Q: What chemical problem does this site on the Listeria DUF4303 domain-containing protein pose for a binder?

A: The surface is rich in aspartate and glutamate, with aromatic and small nonpolar side chains among them. A binder has to cover the nonpolar patches without stranding charged or polar groups away from water. All structures and binding effects here are computed, not measured.

Q: The target sequence is: MNNKSKNEIIEVLYDAVEKSFLSLFTEHGDEHFYYCTIVMVEAGTPCISAQSYESLDKYIKENGMSDEDKADCKWSWADSLYCGYGYDEYFNKVEELFEERFVDAESDDCQYENEYKTWLEAMETVMKMLDQKGIFGKRKKRDEIFIFSEESPPNDESEEFYKCGERLNPPTAYKKWVADWS

The starting minibinder, 92 residues long, is: MEGLTLKEAFRIVYQAVRGSKEGKEALLDFVQFADSSFALKNPDEFFDKVREVASFLPPELAREFEEFQARLFKEDRKENGPKGSVFRPPRR

This is the structural model for those sequences.
């Protein structure tokens, strides 16, 4: 693994992700966000997704869904009005770097897997760094927001799914999320 | 594609569409829909998106992709009924 390479990905991704979430929180400052995530669709450029209690209710209403369906949407990056928020505005440099690096990796399965893993690690690192900066709130407010880093399609490793959530969140936020999955 | 995980199958498909902006966009659109709560209760839209992705693939791979997604949809629909995501595990 090339630490110089990984740091370059982190720097570019951090800028795009920070701007996207801050723009979202400013534009929708009257909403109570509870889920903030970054997602990579198999070798596609990462993007953010997020949900507030207000946007969840609006999503359910706009799509004619029942209250029973609400539980299925609650922690879903794909069932959000904010999926891909800020991508066109802030992710151009991320997209350029992603395409450049995966072109180099396509000829060798090992290089592809290493690159894919490097991006997943960078995504989680960026979310952790932004949390440390305080963009997801502090103390009691931070406990109300679950942050995550994920891939789609999901991998088969359910244990890693929960470990990621535990690494990124204070116990209170993590326990709320776990309780909804069990 | 028989015996492959979702990730393995989508890696192959990505490699086949990566030279096409429209192909990559179709694939992203399909994955978001398939991972959404709409997928299992909207078979017509699901398979329309599968066919759109398939239109960017060589014929043999297109057929394999369509068969893979048809099997997955059928299995998930049978276990979970007409509700939820094609990709995500069923909730308990």
């Amino acid at each position: 693994m090339n630490n110089k390479s990984k740091n370059e990905i982190i720097e570019v991704l951090y800028d795009a992700v920070e701007k996207s979430f801050l723009s979202l929180f400013t534009e929708h400052g009257d909403e109570h966000f509870y889920y903030c995530t970054i997602v990579m669709v198999e070798a596609g450029t990462p993007c953010i997704s997020a949900q507030s209690y207000e946007s969840l209710d609006k999503y359910i209403k706009e799509n004619g869904m029942s209250d029973e369906d609400k539980a299925d949407c609650k922690w879903s990056w794909a069932d959000s009005l904010y999926c891909g928020y800020g991508y066109d505005e802030y992710f151009n440099k991320v997209e350029e770097l992603f395409e450049e690096r995966f072109v180099d990796a396509e000829s060798d399965d090992c290089q592809y897997e290493n690159e894919y893993k490097t991006w997943l690690e960078a995504m989680e690192t960026v979310m952790k760094m932004l949390d440390q900066k305080g963009i997801f709130g502090k103390r009691k407010k931070r406990d109300e927001i679950f942050i995550f880093s994920e891939e789609s399609p999901p991998n088969d490793e359910s244990e890693e799914f929960y470990k990621c959530g535990e690494r990124l969140n204070p116990p209170t936020a993590y326990k709320k999320w776990v309780a909804d999955w069990s | 594609m028989e015996g492959l995980t979702l990730k393995e199958a989508f890696r192959i498909v990505y490699q086949a569409v990566r030279g096409s902006k429209e192909g990559k966009e179709a694939l992203l659109d399909f994955v978001q829909f398939a991972d959404s709560s709409f997928a299992l209760k909207n078979p017509d839209e699901f398979f329309d998106k599968v066919r759109e992705v398939a239109s960017f693939l060589p014929p043999e791979l297109a057929r394999e992709f369509e068969e893979f997604q048809a099997r997955l949809f059928k299995e998930d629909r049978k276990e979970n009924g007409p509700k939820g995501s094609v990709f995500r595990p069923p909730r308990r």

The first variant carries Asp35Leu and Arg91His. Binder Asp35, in helix 2, hydrogen-bonds to target Trp77 and Ser152, and loop residue Arg91 to the backbone of target Ala71. Should I expect these mutations to leave binding intact, or change it?

A: Change it, much for the worse, the predictions say. No reliable bound arrangement emerges, so there are no new contacts to read. Lost hydrogen bonds are a plausible cause, but either mutation could be responsible.

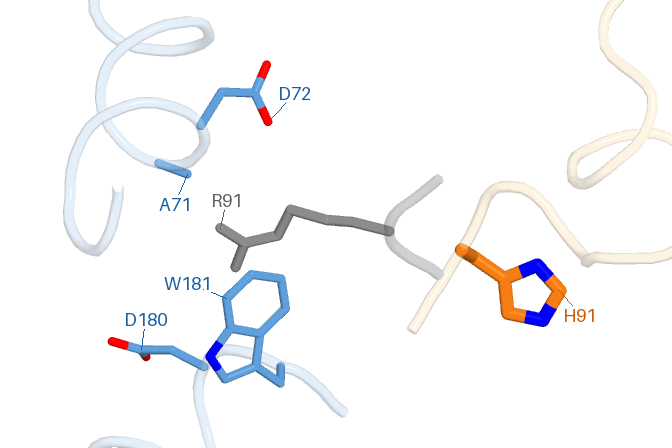
Arg91His laid onto the earlier pose, with the old side chain gray, the new one orange, and target Ala71, Asp72, Asp180 and Trp181 blue. In every panel, a dashed line is a polar contact in that particular model; the description keeps to bonds found in a majority of the models.

Q: Binder loop residue Ser36 only grazes target Ala78 and Asp79. Does Ser36Asn strengthen binding?

A: No, predicted binding gets weaker. Asparagine makes similarly faint contact, while binder Arg88 loses its salt bridge to target Asp79 and its hydrogen bond to the Asp72 backbone. The larger side chain may unsettle its surroundings.

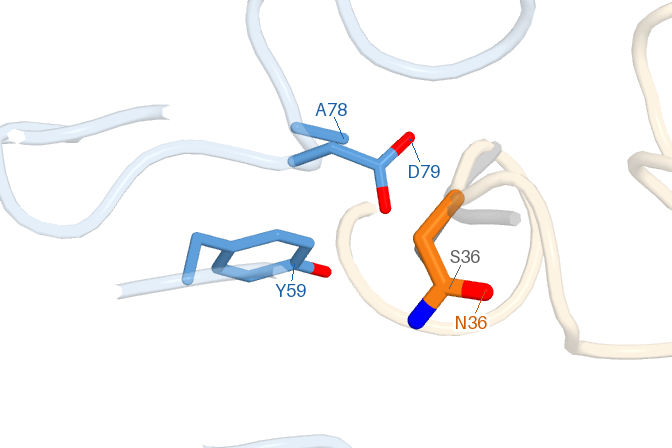
Ser36Asn beside target Tyr59, Ala78 and Asp79.

Q: Binder Arg11, in helix 1, pairs with target Asp109 and Glu113 and rests on Tyr112. Binder Gln32, in helix 2, lies against target Trp77 and Ala78. How would Arg11Glu with Gln32Val change the interaction?

A: It likely wouldn't change predicted binding much. The glutamate still touches Tyr112, though it faces like charges on target Glu42 and Glu113, and the valine keeps Trp77. The arginine's salt bridges appear dispensable.

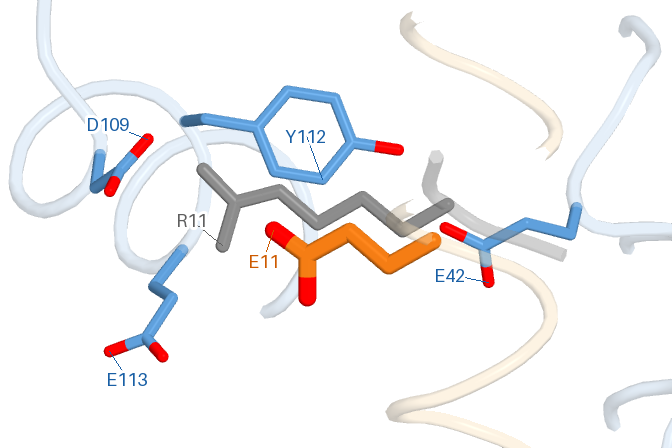
Arg11Glu among target Glu42, Asp109, Tyr112 and Glu113.

Q: Would you expect Arg11Ser with Asp35Leu to help, given that they replace those same salt bridges and the hydrogen bonds to target Trp77 and Ser152?

A: No, they are predicted to hinder engagement severely, and the modelled complex is too uncertain to give contacts. Since binder position 11 tolerates even a charge reversal, suspicion falls on Asp35Leu. The start remains the running best.

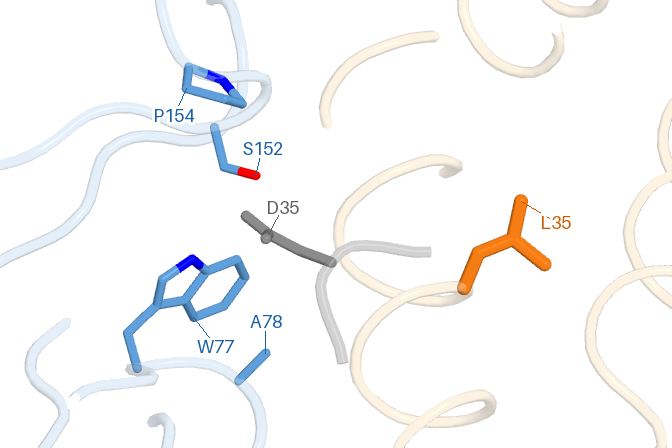
Asp35Leu laid onto the earlier pose, near target Trp77, Ala78, Ser152 and Pro154.

Q: Binder loop residue Phe38 sits against target Tyr59, Asn63 and Met65. Does Phe38Arg make it bind better?

A: Yes, predicted binding goes up, and this becomes the running best. Arginine still lies along Asn63 and Met65 and adds a hydrogen bond to Asn63, while binder Arg88 switches from target Asp79 to Glu150. A polar tip probably suits this partly polar patch better than a ring.

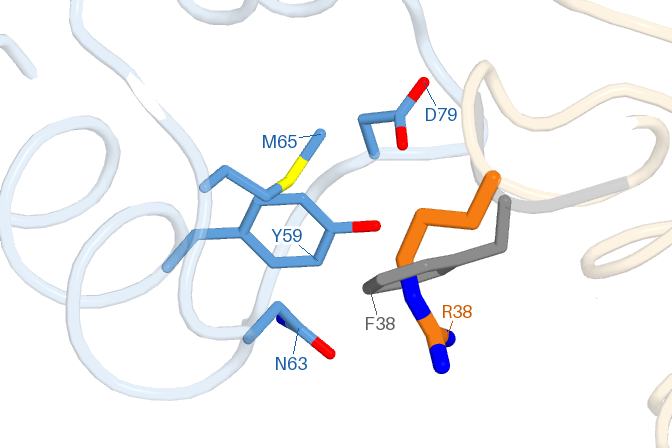
Phe38Arg with target Tyr59, Asn63, Met65 and Asp79.

Q: Binder Leu6, in helix 1, touches target Pro153, and loop residue Phe87 touches both Pro153 and Pro154. Leu6Phe with Phe87Tyr: keep or toss?

A: Toss; modelled binding worsens. Both keep their proline contacts, but binder Arg88 loses target Glu150 and Pro154. Extra bulk may crowd this corner, though neither mutation is isolated.

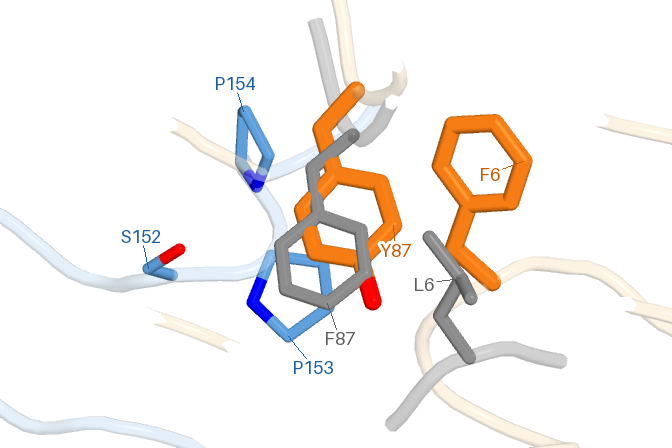
Leu6Phe and Phe87Tyr around target Ser152, Pro153 and Pro154.

Q: Binder Arg38 now touches target Met65 and hydrogen-bonds to Asn63. Should I expect Arg38Gln to leave binding intact, or change it?

A: Leave it intact, by prediction. Glutamine rests on Asn63 without the hydrogen bond, so neither that bond nor the charge seems essential. Arginine stays in the running best.

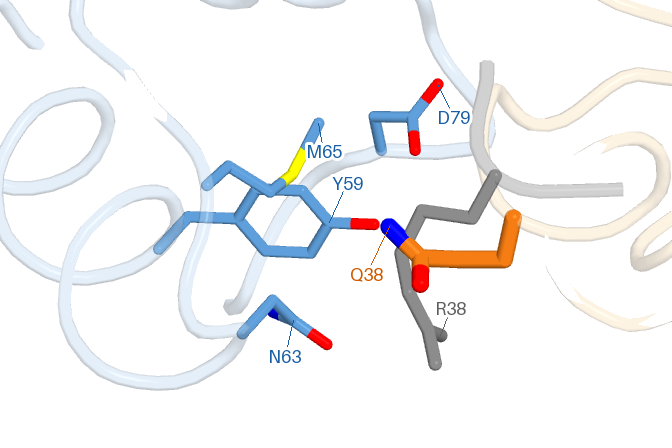
Arg38Gln with target Tyr59, Asn63, Met65 and Asp79.

Q: Binder Leu28, in helix 2, touches target Val41, and binder loop residue Lys41 pairs with target Asp69. Does Leu28Phe with Lys41Arg strengthen binding?

A: Yes, it strengthens predicted binding, and both are carried forward. The phenylalanine reaches beyond Val41 to target Cys47 and Cys83, while the arginine keeps the salt bridge. Fuller coverage of a nonpolar patch is the likelier explanation, although the two mutations arrive together.

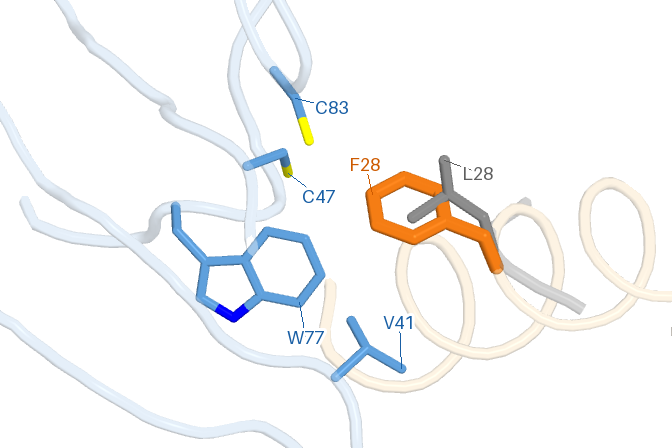
Leu28Phe against target Val41, Cys47, Trp77 and Cys83.

Q: Binder Phe10, in helix 1, lies on target Glu42 and Pro153. Binder Val31, in helix 2, meets target Val41 and Ser152. How would Phe10Leu with Val31Ala change the interaction?

A: It is predicted to strengthen it, giving a new running best. Leucine keeps both partners, alanine keeps Val41, and binder Lys7 now reaches target Pro153. Less bulk may let the helices settle more comfortably.

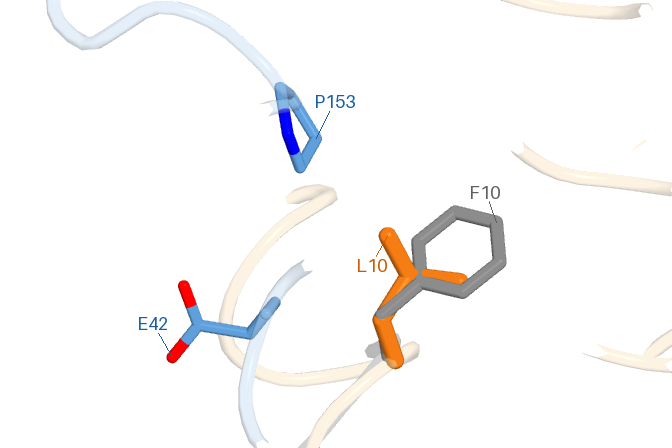
Phe10Leu beside target Glu42 and Pro153.

Q: In helix 2, binder Lys24 pairs with target Glu95 and Glu99. Binder Gln32 touches target Trp77, Ala78 and Cys83 and hydrogen-bonds to the Ala78 backbone. Would you expect Lys24Arg with Gln32Leu to help?

A: No, computed engagement seems unaffected, and neither is adopted. Arginine preserves both salt bridges, while leucine keeps Trp77 and Cys83 but gives up Ala78. That backbone hydrogen bond looks optional.

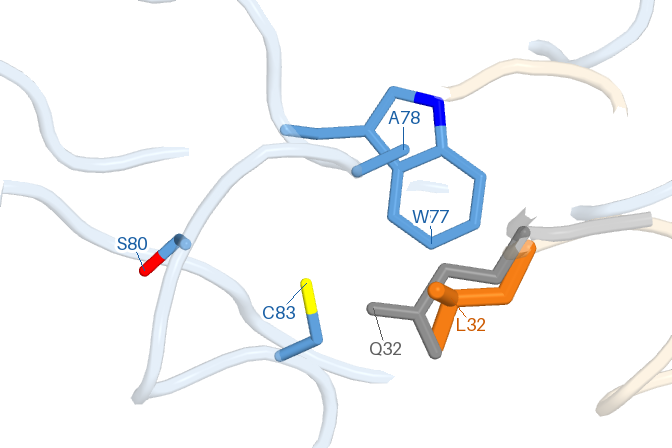
Gln32Leu near target Trp77, Ala78, Ser80 and Cys83.

Q: Binder Ser36 now rests on target Ala78. Binder Arg91 hydrogen-bonds to the backbones of target Ala71 and Asp180, pairs with Asp72 and touches Trp181. Does Ser36Val with Arg91Val make it bind better?

A: No, it is expected to bind worse. Binder Val36 touches target Ala78 and Asp79, but Val91 retains only Trp181. Losing arginine's polar contacts could explain this, as could enlarging position 36, where asparagine also fares poorly.

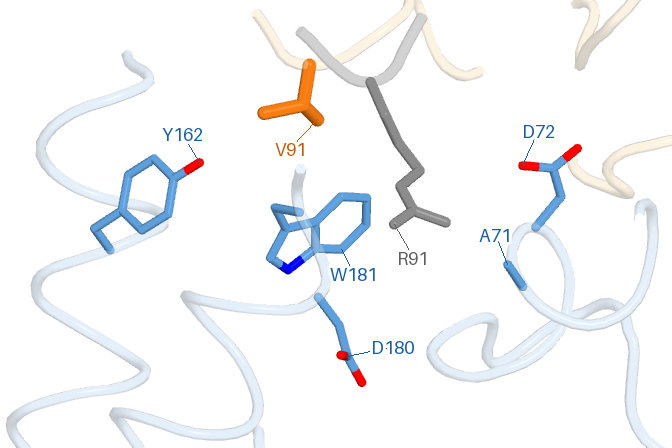
Arg91Val with target Ala71, Asp72, Asp180 and Trp181.

Q: Binder Ala31 touches target Val41. The reversion Ala31Val: keep or toss?

A: Either; predicted binding is about the same, so alanine stays. Valine touches the same residue. This suggests that Phe10Leu supplies most of the earlier paired gain.

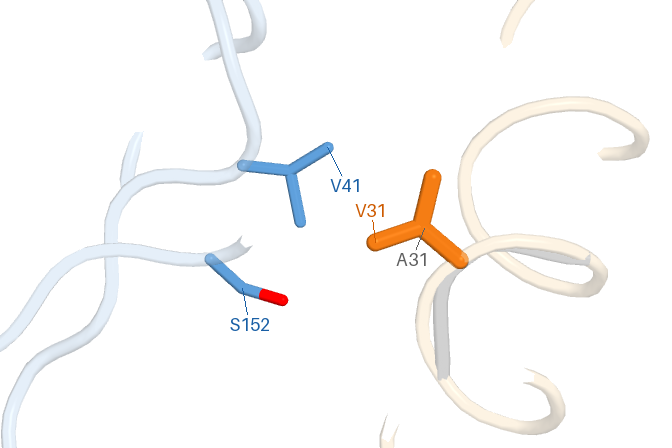
Ala31Val beside target Val41 and Ser152.

Q: Binder Gln15, in helix 1, brushes target Glu106, while binder Arg38 contacts target Tyr59, Asn63 and Met65. Should I expect Gln15Glu with Arg38Lys to leave binding intact, or change it?

A: Leave it intact, as modelled, so the running best stands. Lysine keeps Tyr59 and the hydrogen bond to Asn63. The glutamate sits near the like-charged Glu106, where water may soften the repulsion.

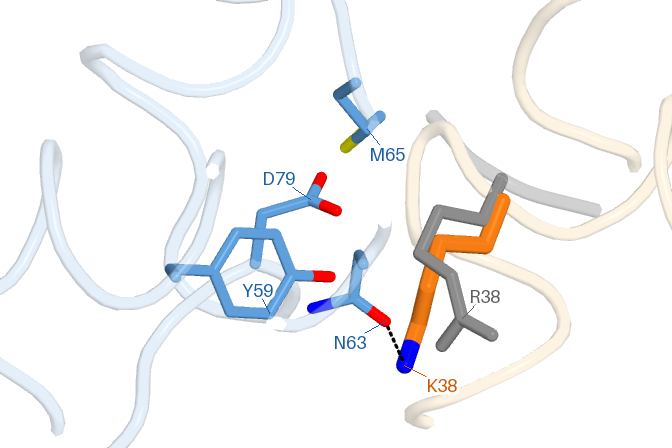
Arg38Lys with target Tyr59, Asn63, Met65 and Asp79.

Q: In the binder's loops, Arg41 pairs with target Asp69 and Pro89 scarcely reaches target Pro154. Does Arg41Ala with Pro89Trp strengthen binding?

A: No, predicted binding stays about the same, and neither is kept. Neither new side chain holds a consistent target contact. The salt bridge seems to matter little, which fits Leu28Phe being the useful half of its pair.

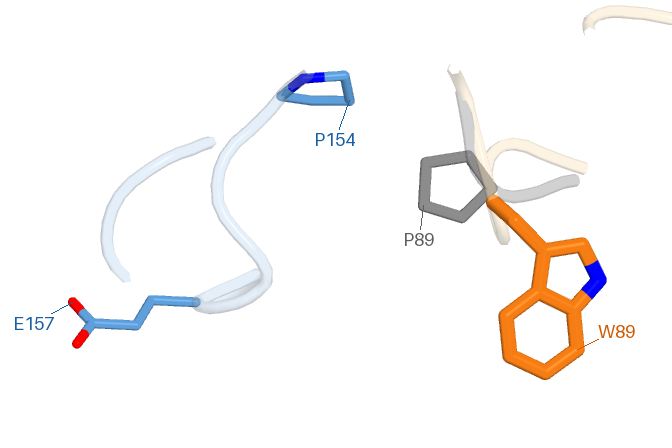
Pro89Trp near target Pro154 and Glu157.

Q: Binder Arg11 now contacts target Asp109 and Tyr112, and binder Asp35 still hydrogen-bonds to target Trp77 and Ser152. How would Arg11Lys with Asp35Leu change the interaction?

A: It would weaken it, according to the predictions. Lysine forms salt bridges with target Asp109 and Glu113. Leucine fits against target Trp77, Ser152 and Pro153, but its side chain cannot hydrogen-bond, which is the likelier cause.

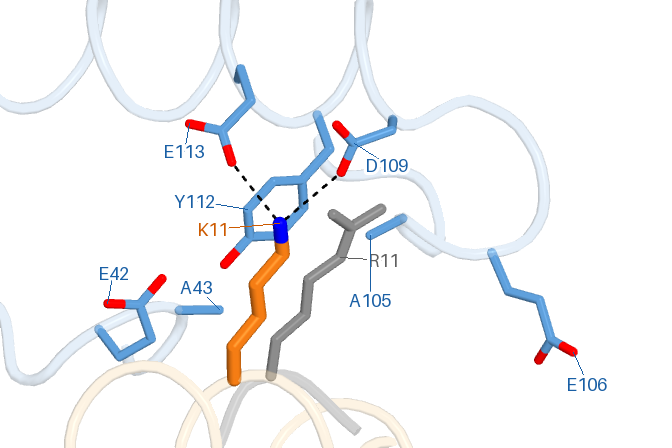
Arg11Lys among target Glu42, Asp109, Tyr112 and Glu113.

Q: Which variant ranks best overall?

A: The one carrying Phe10Leu, Leu28Phe, Val31Ala, Phe38Arg and Lys41Arg, which is predicted to bind far better than the start, with a confidently modelled interface. Its sequence is: MEGLTLKEALRIVYQAVRGSKEGKEALFDFAQFADSSRALRNPDEFFDKVREVASFLPPELAREFEEFQARLFKEDRKENGPKGSVFRPPRR

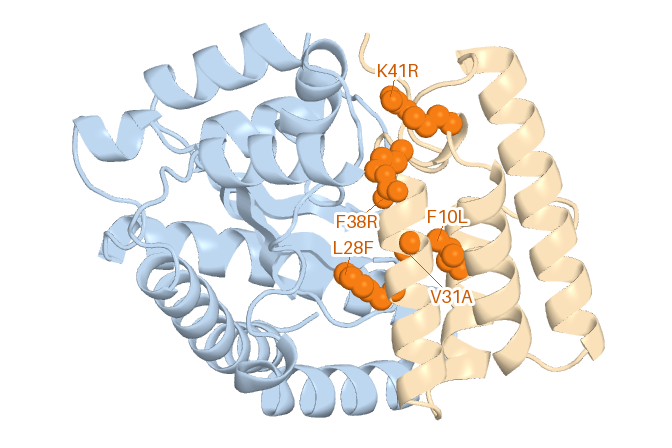
The final complex, with the target pale blue, the binder pale orange and the side chains that differ from the start as orange spheres.

Q: What does this target want from a binder?

A: The predictions favor aspartate at binder position 35, hydrogen-bonded to target Trp77 and Ser152. Every variant with leucine there fares worse, though none tests it alone. They also favor nonpolar side chains sized to their patches: apparently phenylalanine at 28 against target Val41, Cys47 and Cys83, and leucine at 10 against target Pro153, with alanine or valine at 31. Position 38 suits a long polar side chain facing target Asn63.

Despite the acidic surface, the salt bridges from binder positions 11 and 41 appear expendable. On the evidence of paired mutations, the predictions caution against enlarging positions 6 and 87 together or removing the polar contacts of binder Arg91. They also favor keeping position 36 as small as serine.